# Mutating a nanobody against a BlaI/MecI/CopY family regulator

The target is a BlaI/MecI/CopY family transcriptional regulator from Streptomycetaceae.

Target sequence: MPSGLATRRRRPGTPGAEVLALLRSTRRALTARELLRSLGDDLAHSTVATVLSRMHDKGVLTRTKQGRSYAYAPVRTPRA

Starting nanobody, the binder, numbered sequentially along its chain: QVQLVETGGGSVQAGDSLTLSCAASERISYIPQVGWYRQVPGKEREPVAALNRIDDSTNYADSVEGRFTISRDNAKNTMYLRMSSLKPEDTAVYYCAAYRWRGGRWTPTYWGQGTQVTVSS

Predicted structure:
């Protein structure tokens, strides 16, 4: 990195907020593993899995089985 | 942590081609978005090209579109920037970057040390 430049990271939202924002930004469903790889090493897989399960139970996300795991997507708005 | 090392910079003449390489310390196939930035002394680092596997997108700065191509070779754990039809205004230090999704957007989080590209008229 060039010296003299301060690297300022944006504050991350909660894990749920970051997951939902990423899912809304993509056009395909993502697995917990893909989400973890996007969010970085400081989150546990179990944290991501718990957030996804909770949001699915609340009707915020849909899921589709892909092999031995699920891929998640946001519930679409009525006019989409 | 991802460590990135750029190679392939050098001095060339206007109209020449040059390919930059970026080797990564972890498997590059696991990093959804990678890209290249460049910096002219006294100016801020600016984006040049980005590649995202989740939506199969590539993005280029207007100033390089049609001349530069970003790609990756997962077997060699390397990404590339192929630069053709080089112009003197392409002279800069070029940085590769790996991104994470943070704060609701893809954010360059890991950087290489940079490699100098100099294009003479």
């Amino acid at each position: 990195m060039p010296s003299g430049l301060a690297t300022r990271r944006r504050r991350p939202g909660t894990p749920g907020a970051e997951v939902l924002a990423l899912l809304r930004s993509t056009r395909r469903a993502l697995t917990a593993r893909e989400l973890l790889r996007s969010l970085g090493d400081d989150l546990a897989h179990s944290t991501v899995a718990t957030v996804l399960s909770r949001m699915h139970d609340k009707g915020v996300l849909t899921r589709t089985k892909q092999g031995r795991s699920y891929a998640y997507a946001p519930v679409r708005t009525p006019r989409a | 942590q991802v460590q990135l090392v750029e190679t392939g910079g050098g001095s060339v003449q206007a109209g020449d081609s040059l390919t930059l390489s970026c080797a990564a310390s972890e498997r590059i196939s696991y990093i959804p978005q990678v890209g290249w930035y460049r910096q002219v002394p006294g100016k801020e680092r600016e984006p040049v090209a980005a590649l995202n596997r989740i939506d199969d997108s590539t993005n280029y700065a207007d100033s390089v579109e049609g001349r530069f191509t970003i790609s990756r070779d997962n077997a060699k754990n390397t990404m590339y920037l192929r630069m053709s039809s080089l112009k003197p205004e392409d002279t800069a230090v070029y940085y590769c970057a790996a991104y994470r999704w943070r704060g609701g957007r893809w954010t360059p989080t890991y950087w290489g040390q940079g490699t100098q590209v100099t294009v003479s008229s």

All structures and outcomes here come from computation, and none from measurement.

## Variant 1

Q: What do W to G at position 101 and R to M at position 102, both in the binder's CDR3, do to the interaction?

A: They are predicted to loosen it greatly. Binder W101 lies against target E18, A21, L22, S25, S38 and L39, while R102 only grazes the target. The variant has no reliable pose. Removing the large ring is the likelier cause, though the mutations are not separated. The starting sequence remains the working design.

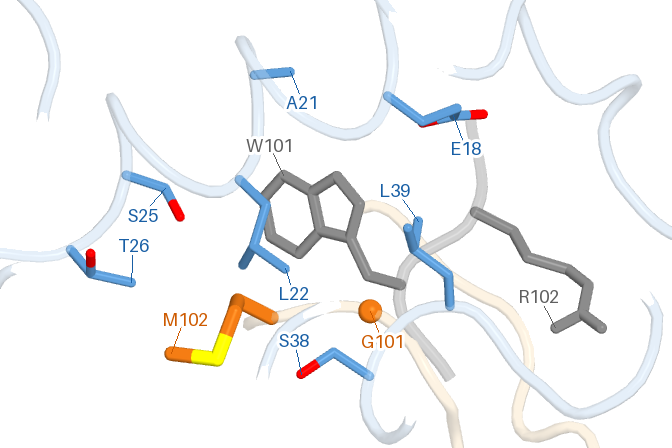
W to G at 101 and R to M at 102, overlaid on the earlier pose near target E18, L22 and S38, with old side chains gray, new ones orange and target residues blue. Here and below, any dashes link polar atoms that lie close in one sampled model; only those that persist from model to model count as bonds in the text.

## Variant 2

Q: Does R to W at position 105 in CDR3 disrupt association with the target?

A: Yes, severely, by prediction. Binder R105 rests against target R10 despite their shared positive charge. Tryptophan removes that repulsion, yet the complex cannot be placed with confidence. A rigid ring may fit this target loop less well than a flexible chain. The mutation is not kept.

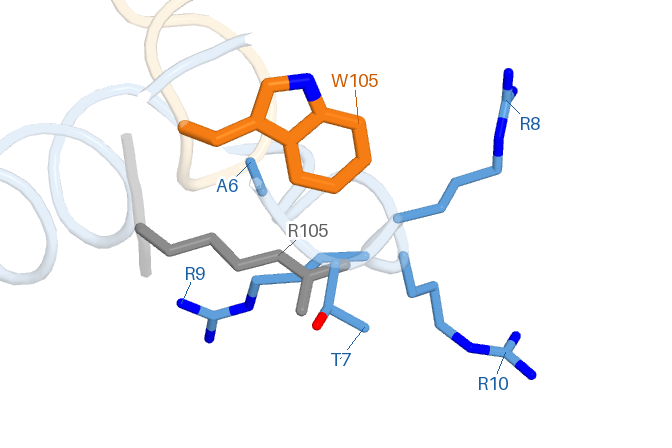
R to W at 105, with target residues A6 through R10.

## Variant 3

Q: Would dropping R to K at position 102 in CDR3 mean missing a better binder?

A: No, drop it; predicted binding declines sharply. Binder R102 only brushes target R9, E18, L39, G40 and D42, and lysine preserves its charge, yet no dependable pose emerges. Such faint contacts do not explain so large a loss.

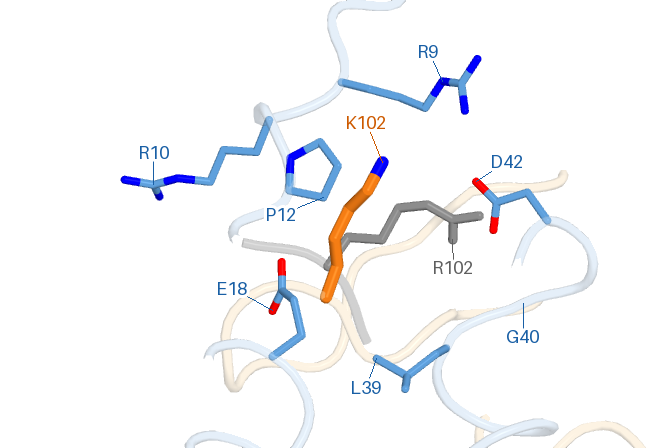
R to K at 102, overlaid on the earlier pose near target R9, E18 and D42.

## Variant 4

Q: What do Y to D at position 30 in CDR1 and D to N at position 55 in CDR2 do to affinity?

A: They raise predicted affinity. Binder Y30 leans on target R37; in a shifted pose, D30 forms a salt bridge with R33 on the same helix. Binder D55 has no stable contact, whereas N55 grazes target S25, T26 and R27. An acid plausibly suits the arginine-bearing helix, but neither mutation can be credited alone. Both enter the working design.

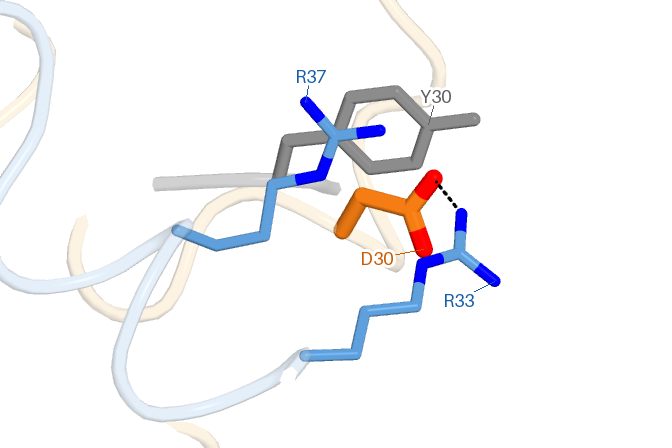
Y to D at 30, with target R33 and R37.

## Variant 5

Q: Would you expect P to Q at position 32 in CDR1 and I to Y at position 54 in CDR2 to destabilise the complex?

A: Yes, the complex is likely much less stable. Binder P32 sits against target R37 and S38. Binder I54 touches target T26 and L30, with a backbone hydrogen bond to R28. The variant has no trustworthy pose. Either larger side chain could crowd its site, and neither is kept.

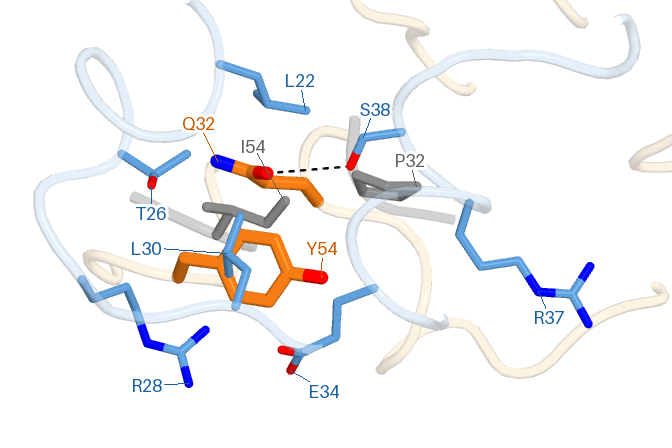
P to Q at 32 and I to Y at 54, with target T26, L30, R37 and S38.

## Variant 6

Q: What does P to L at position 32, on its own, do to the interaction?

A: The prediction is a much looser interaction. The pose moves, and binder L32 meets target L30 and E34 in place of R37 and S38. Binder I54 loses target R28 and L30, and W101 loses its hydrogen bond to the E18 backbone. New salt bridges, from binder E26 to target R37 and binder R100 to target D42, do not compensate. Compact, rigid proline probably helps seat the loops, and it stays.

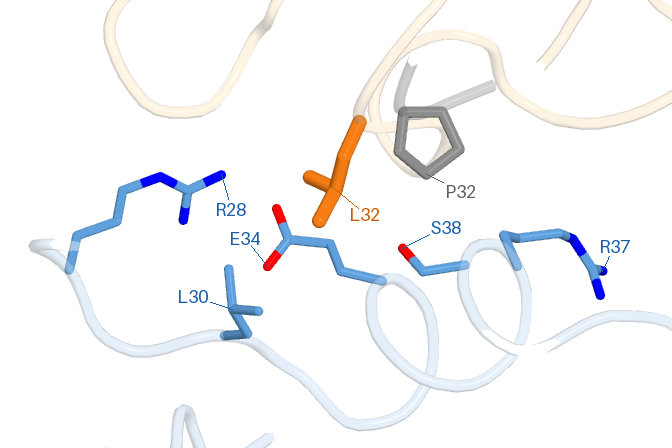
P to L at 32, with target L30, E34, R37 and S38.

## Variant 7

Q: Do R to Y at position 53 in CDR2 and G to D at position 103 in CDR3 disrupt association?

A: Yes, association is predicted to weaken. Binder Y53 removes a positive charge near target R28 but makes no lasting contact. The backbone of binder G103 hydrogen-bonds to target R10 and E18. D103 keeps the E18 bond and touches R10, but brings its negative charge close to E18, while binder R105 leaves R10. Repulsion between the acids may contribute. Neither mutation is kept.

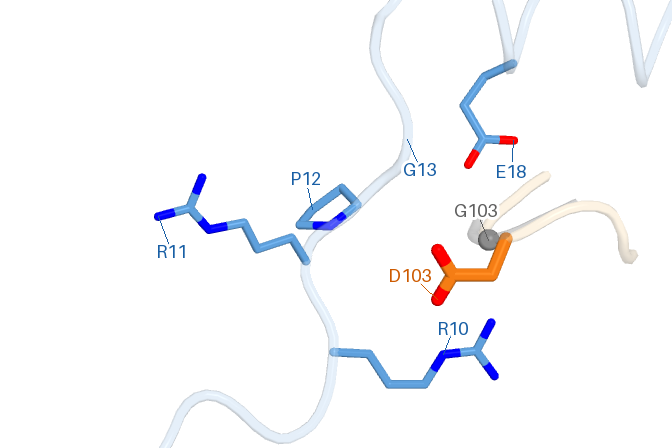
G to D at 103, with target R10, P12 and E18.

## Variant 8

Q: Would leaving out W to Y at position 101 mean missing a better binder?

A: No, leave it out; predicted binding falls steeply. Binder Y101 retains target A21, L22 and S38, including the backbone bond with S38. It gives up tryptophan's hydrogen bonds to E18 and its packing against E18, S25 and L39. Binder G104 also loses target E18, and R105 loses its packing against R10. The smaller ring apparently cannot span this site between target helices.

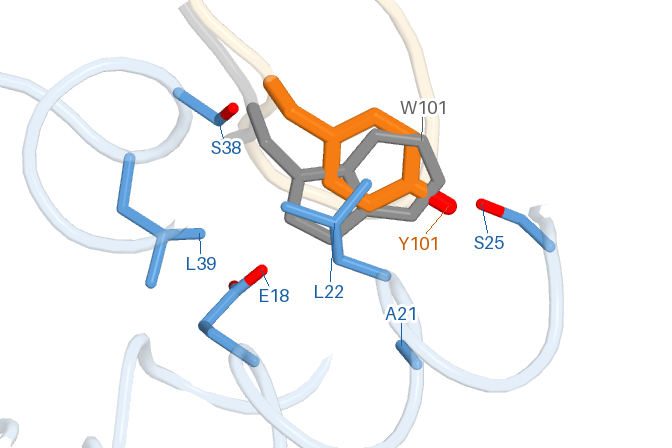
W to Y at 101, with target E18, A21, L22, S25, S38 and L39.

## Variant 9

Q: How do I to P at position 54 and R to G at position 105 affect affinity?

A: They lower predicted affinity drastically. Binder I54 contacts target T26, R28 and L30, and binder R105 lies along target R10; the variant yields no credible pose. Proline restricts the backbone and removes its NH, while glycine removes a whole side chain. Either could be responsible, and the working design is unchanged.

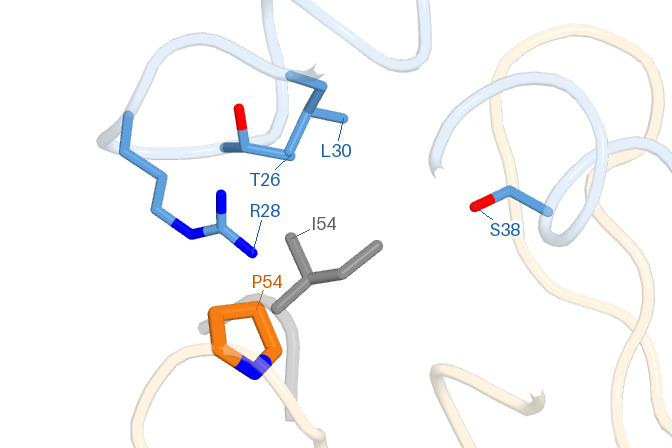
I to P at 54, overlaid on the earlier pose near target T26, R28 and L30.

## Variant 10

Q: Would you expect R to Q at position 102 and Y to W at position 110, both in CDR3, to destabilise the complex?

A: Yes, it is likely destabilised. In the working design, binder R102 touches target P12 and forms a salt bridge with D42; Q102 retains only P12. Binder Y110 hydrogen-bonds to target D41, whereas W110 has no consistent contact. Losing these links to the acidic loop probably outweighs the gains, a salt bridge from binder E26 to target R37 and contact between binder P47 and target M1. Both mutations are discarded.

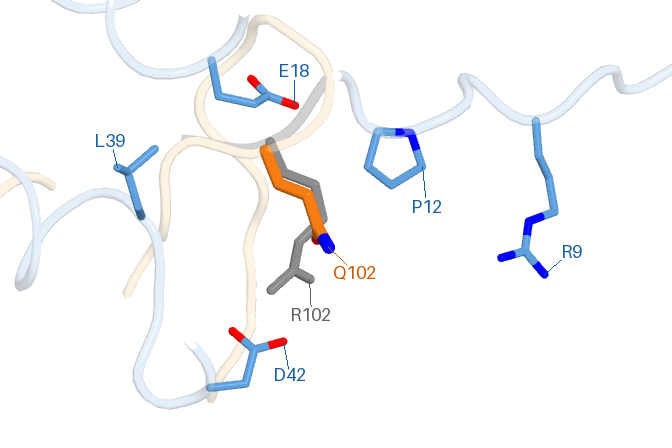
R to Q at 102, with target P12 and D42.

## Variant 11

Q: What do I to V at position 54 and G to T at position 103 do to the interaction?

A: They loosen it substantially in the prediction. Binder V54 keeps target L30 and R28, but trades packing against T26 for a backbone hydrogen bond. Binder T103 keeps the bond to target E18 and touches P12, but loses R10. Binder W101 no longer packs against target E18, R105 slips off R10, and Y110 loses D41. Shortening residue 54 or constraining the glycine could each cost fit. Neither change is kept.

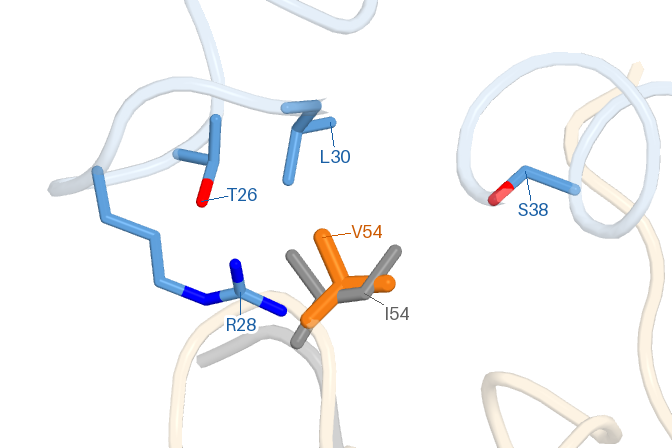
I to V at 54, with target T26, R28 and L30.

## Variant 12

Q: Do I to K at position 54 and W to E at position 101 disrupt association?

A: Yes, the predicted disruption is severe, and no convincing pose remains. Both mutations put charges where hydrophobic binder residues meet the target: I54 at T26 and L30, and W101 at A21, L22 and L39. Burying charge is costly, and E101 might also repel target E18. Their effects cannot be separated, and both are set aside.

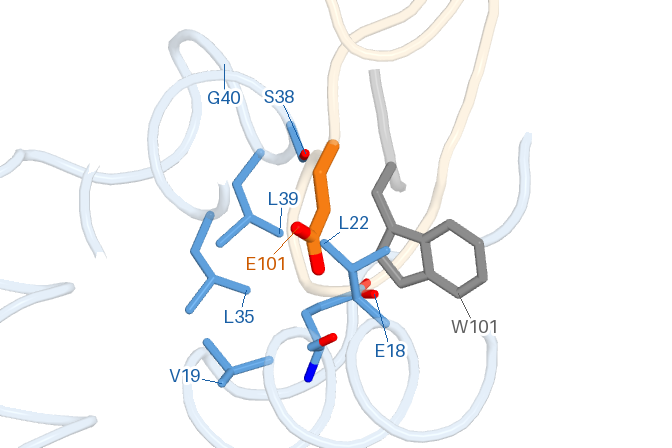
W to E at 101, overlaid on the earlier pose near target E18, L22 and L39.

## Variant 13

Q: Would dropping I to L at position 54 and T to I at position 107 in CDR3 mean missing a better binder?

A: Yes, keep them; the variant is predicted to bind better. Binder L54 preserves isoleucine's contacts with target T26, R28 and L30 and also reaches E34. Binder N55 now rests against target T26 and hydrogen-bonds to its backbone. Binder residue 107 makes no sustained contact either way. Leucine's shape is the more visible explanation, though it is not tested alone. Both join the working design.

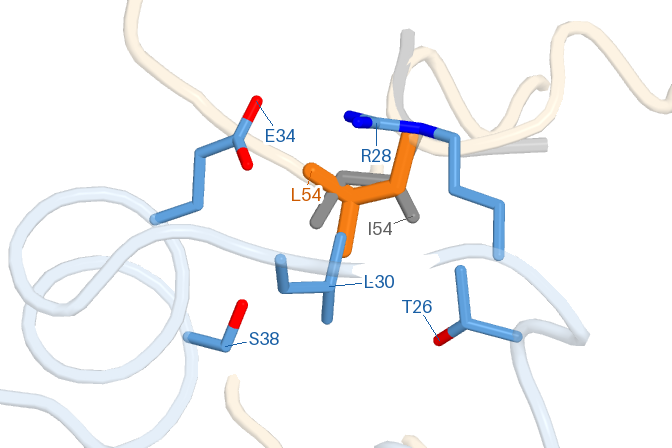
I to L at 54, with target T26, R28, L30 and E34.

## Variant 14

Q: What does D to E at position 30 do to affinity?

A: Nothing meaningful; predicted affinity holds steady. In this model of the working design, binder D30 only skims target R37. The longer E30 forms a salt bridge with target R33 and a backbone hydrogen bond to R37, but these bring no clear benefit. Either acid seems acceptable, and D30 stays.

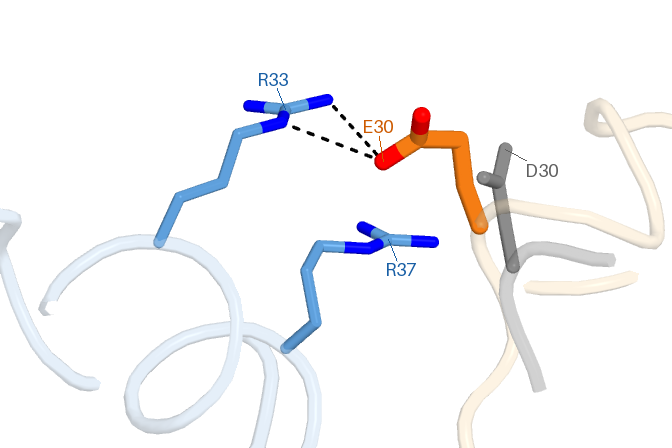
D to E at 30, with target R33 and R37.

## Variant 15

Q: Would you expect G to R at position 103 and W to N at position 106, both in CDR3, to destabilise the complex?

A: Yes, it is likely destabilised to a large degree. Binder G103 bonds to target E18 through its backbone, and binder W106 covers target L22 and S38. The variant's placement is uncertain. Arginine may crowd the loop, and asparagine offers little hydrophobic surface. Neither is carried forward.

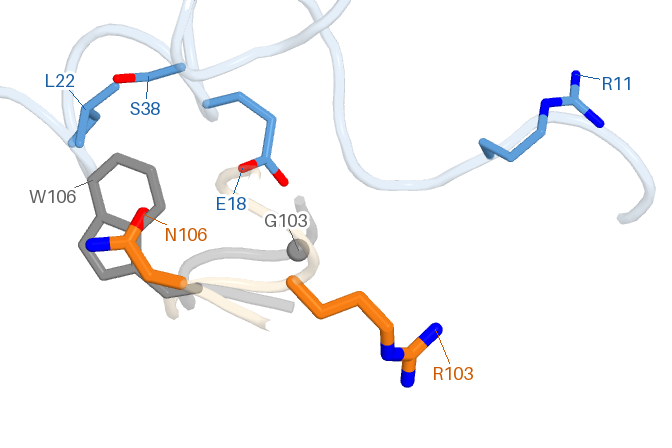
G to R at 103 and W to N at 106, with target E18, L22 and S38.

## Variant 16

Q: What does Q to M at position 33 in CDR1 do to the interaction?

A: Nothing notable; the predicted interaction holds. Neither side chain keeps contact with the target. Binder R53 is no longer close to target R28, without any evident gain. The working design retains Q33.

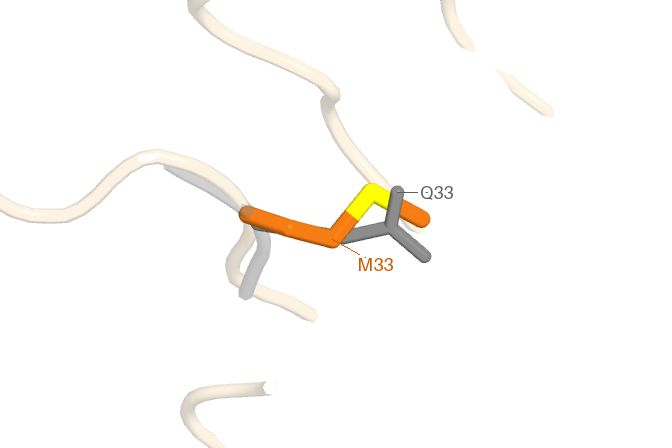
Q to M at 33, with no target residue near enough to draw.

## Variant 17

Q: Does W to Y at position 101 disrupt association now that the working design carries L54 and I107?

A: Yes, predicted association weakens. Binder Y101 touches target A21, L22, S38 and L39, keeps the backbone bond with S38 and hydrogen-bonds to the A21 backbone. However, it loses E18 and S25, and binder N55 loses target T26. As in variant 8, tyrosine seems to cover too little of the site. W101 stays.

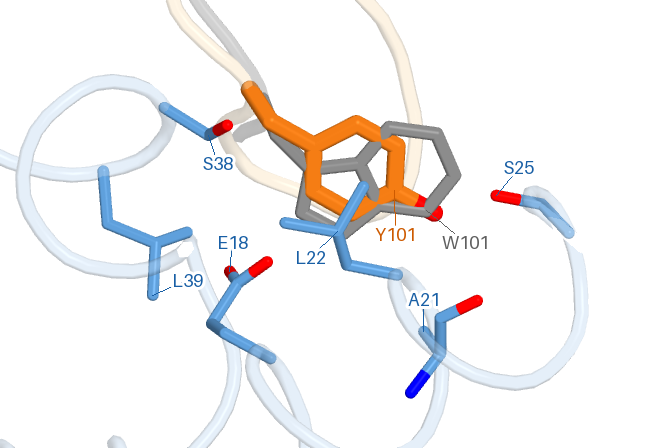
W to Y at 101, with target E18, A21, L22, S25, S38 and L39.

## Variant 18

Q: Would leaving out R to N at position 53 mean missing a better binder?

A: Yes, keep it; predicted binding improves. Binder R53 sits near the positively charged target R28, while N53 is neutral and forms no persistent contact. The gain probably comes from relieving repulsion. Y53 also removes that charge in variant 7, but D103 may mask any benefit there. N53 enters the working design.

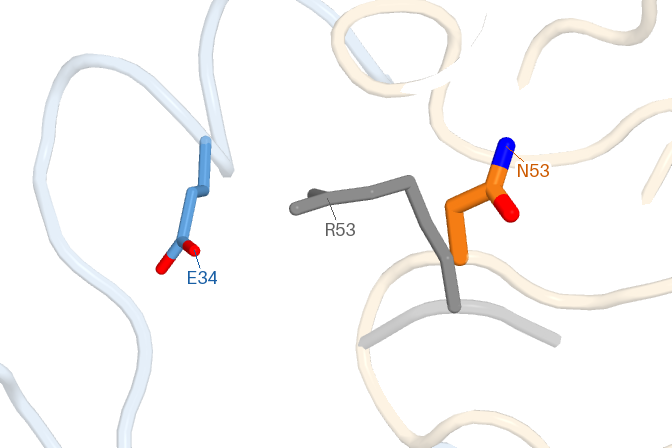
R to N at 53, with target E34.

## Variant 19

Q: What does L to A at position 54 do to affinity?

A: It lowers predicted affinity sharply. Binder A54 keeps the backbone bond to target R28 but loses leucine's packing against T26, L30 and E34. The pose shifts, binder D30 loses target R33 and R37, and binder N55 no longer packs against T26. A methyl group appears too small to hold this part of the interface. L54 stays.

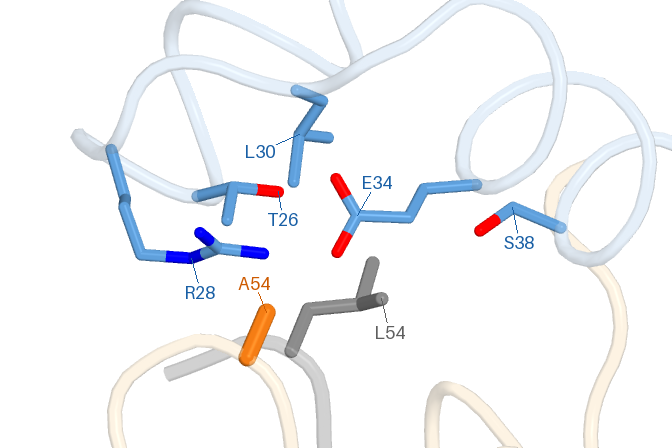
L to A at 54, with target T26, R28, L30 and E34.

## The final design and what the target favors

The best design overall is variant 18, with Y to D at position 30, R to N at 53, I to L at 54, D to N at 55 and T to I at 107. It is predicted to bind far better than the start, with a confidently modelled interface.

Final sequence: QVQLVETGGGSVQAGDSLTLSCAASERISDIPQVGWYRQVPGKEREPVAALNNLNDSTNYADSVEGRFTISRDNAKNTMYLRMSSLKPEDTAVYYCAAYRWRGGRWIPTYWGQGTQVTVSS

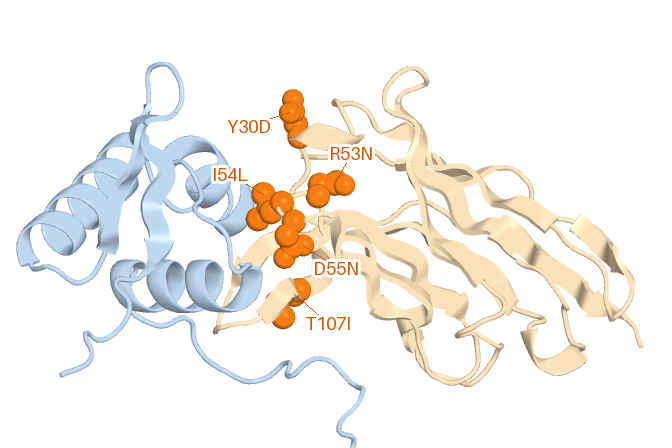
The whole final complex, with the target pale blue, the binder pale orange and side chains that differ from the start as orange spheres.

The predictions favor an interface built on binder W101, which spans target E18, A21, L22, S25, S38 and L39, with W106 also covering L22 and S38. They favor leucine at binder position 54, against target T26, L30 and E34, with N55 touching T26 beside it. Compact P32 suits target R37 and S38, and binder G103 and G104 offer their backbones to target E18.

Near the target's arginines, the predictions favor an acid at binder position 30, facing R33, along with binder E26 facing R37 and a neutral asparagine at 53 near R28. Charge alone is an incomplete guide, since every variant replacing binder R102 or R105 fares worse, even though R105 lies near target R10.

The predictions argue against shrinking binder residues 101 or 54 and against leucine at 32. With less certainty, because these mutations come in pairs, they also discourage charges at the hydrophobic anchors, replacing W106 with a small polar residue, and adding a side chain at 103.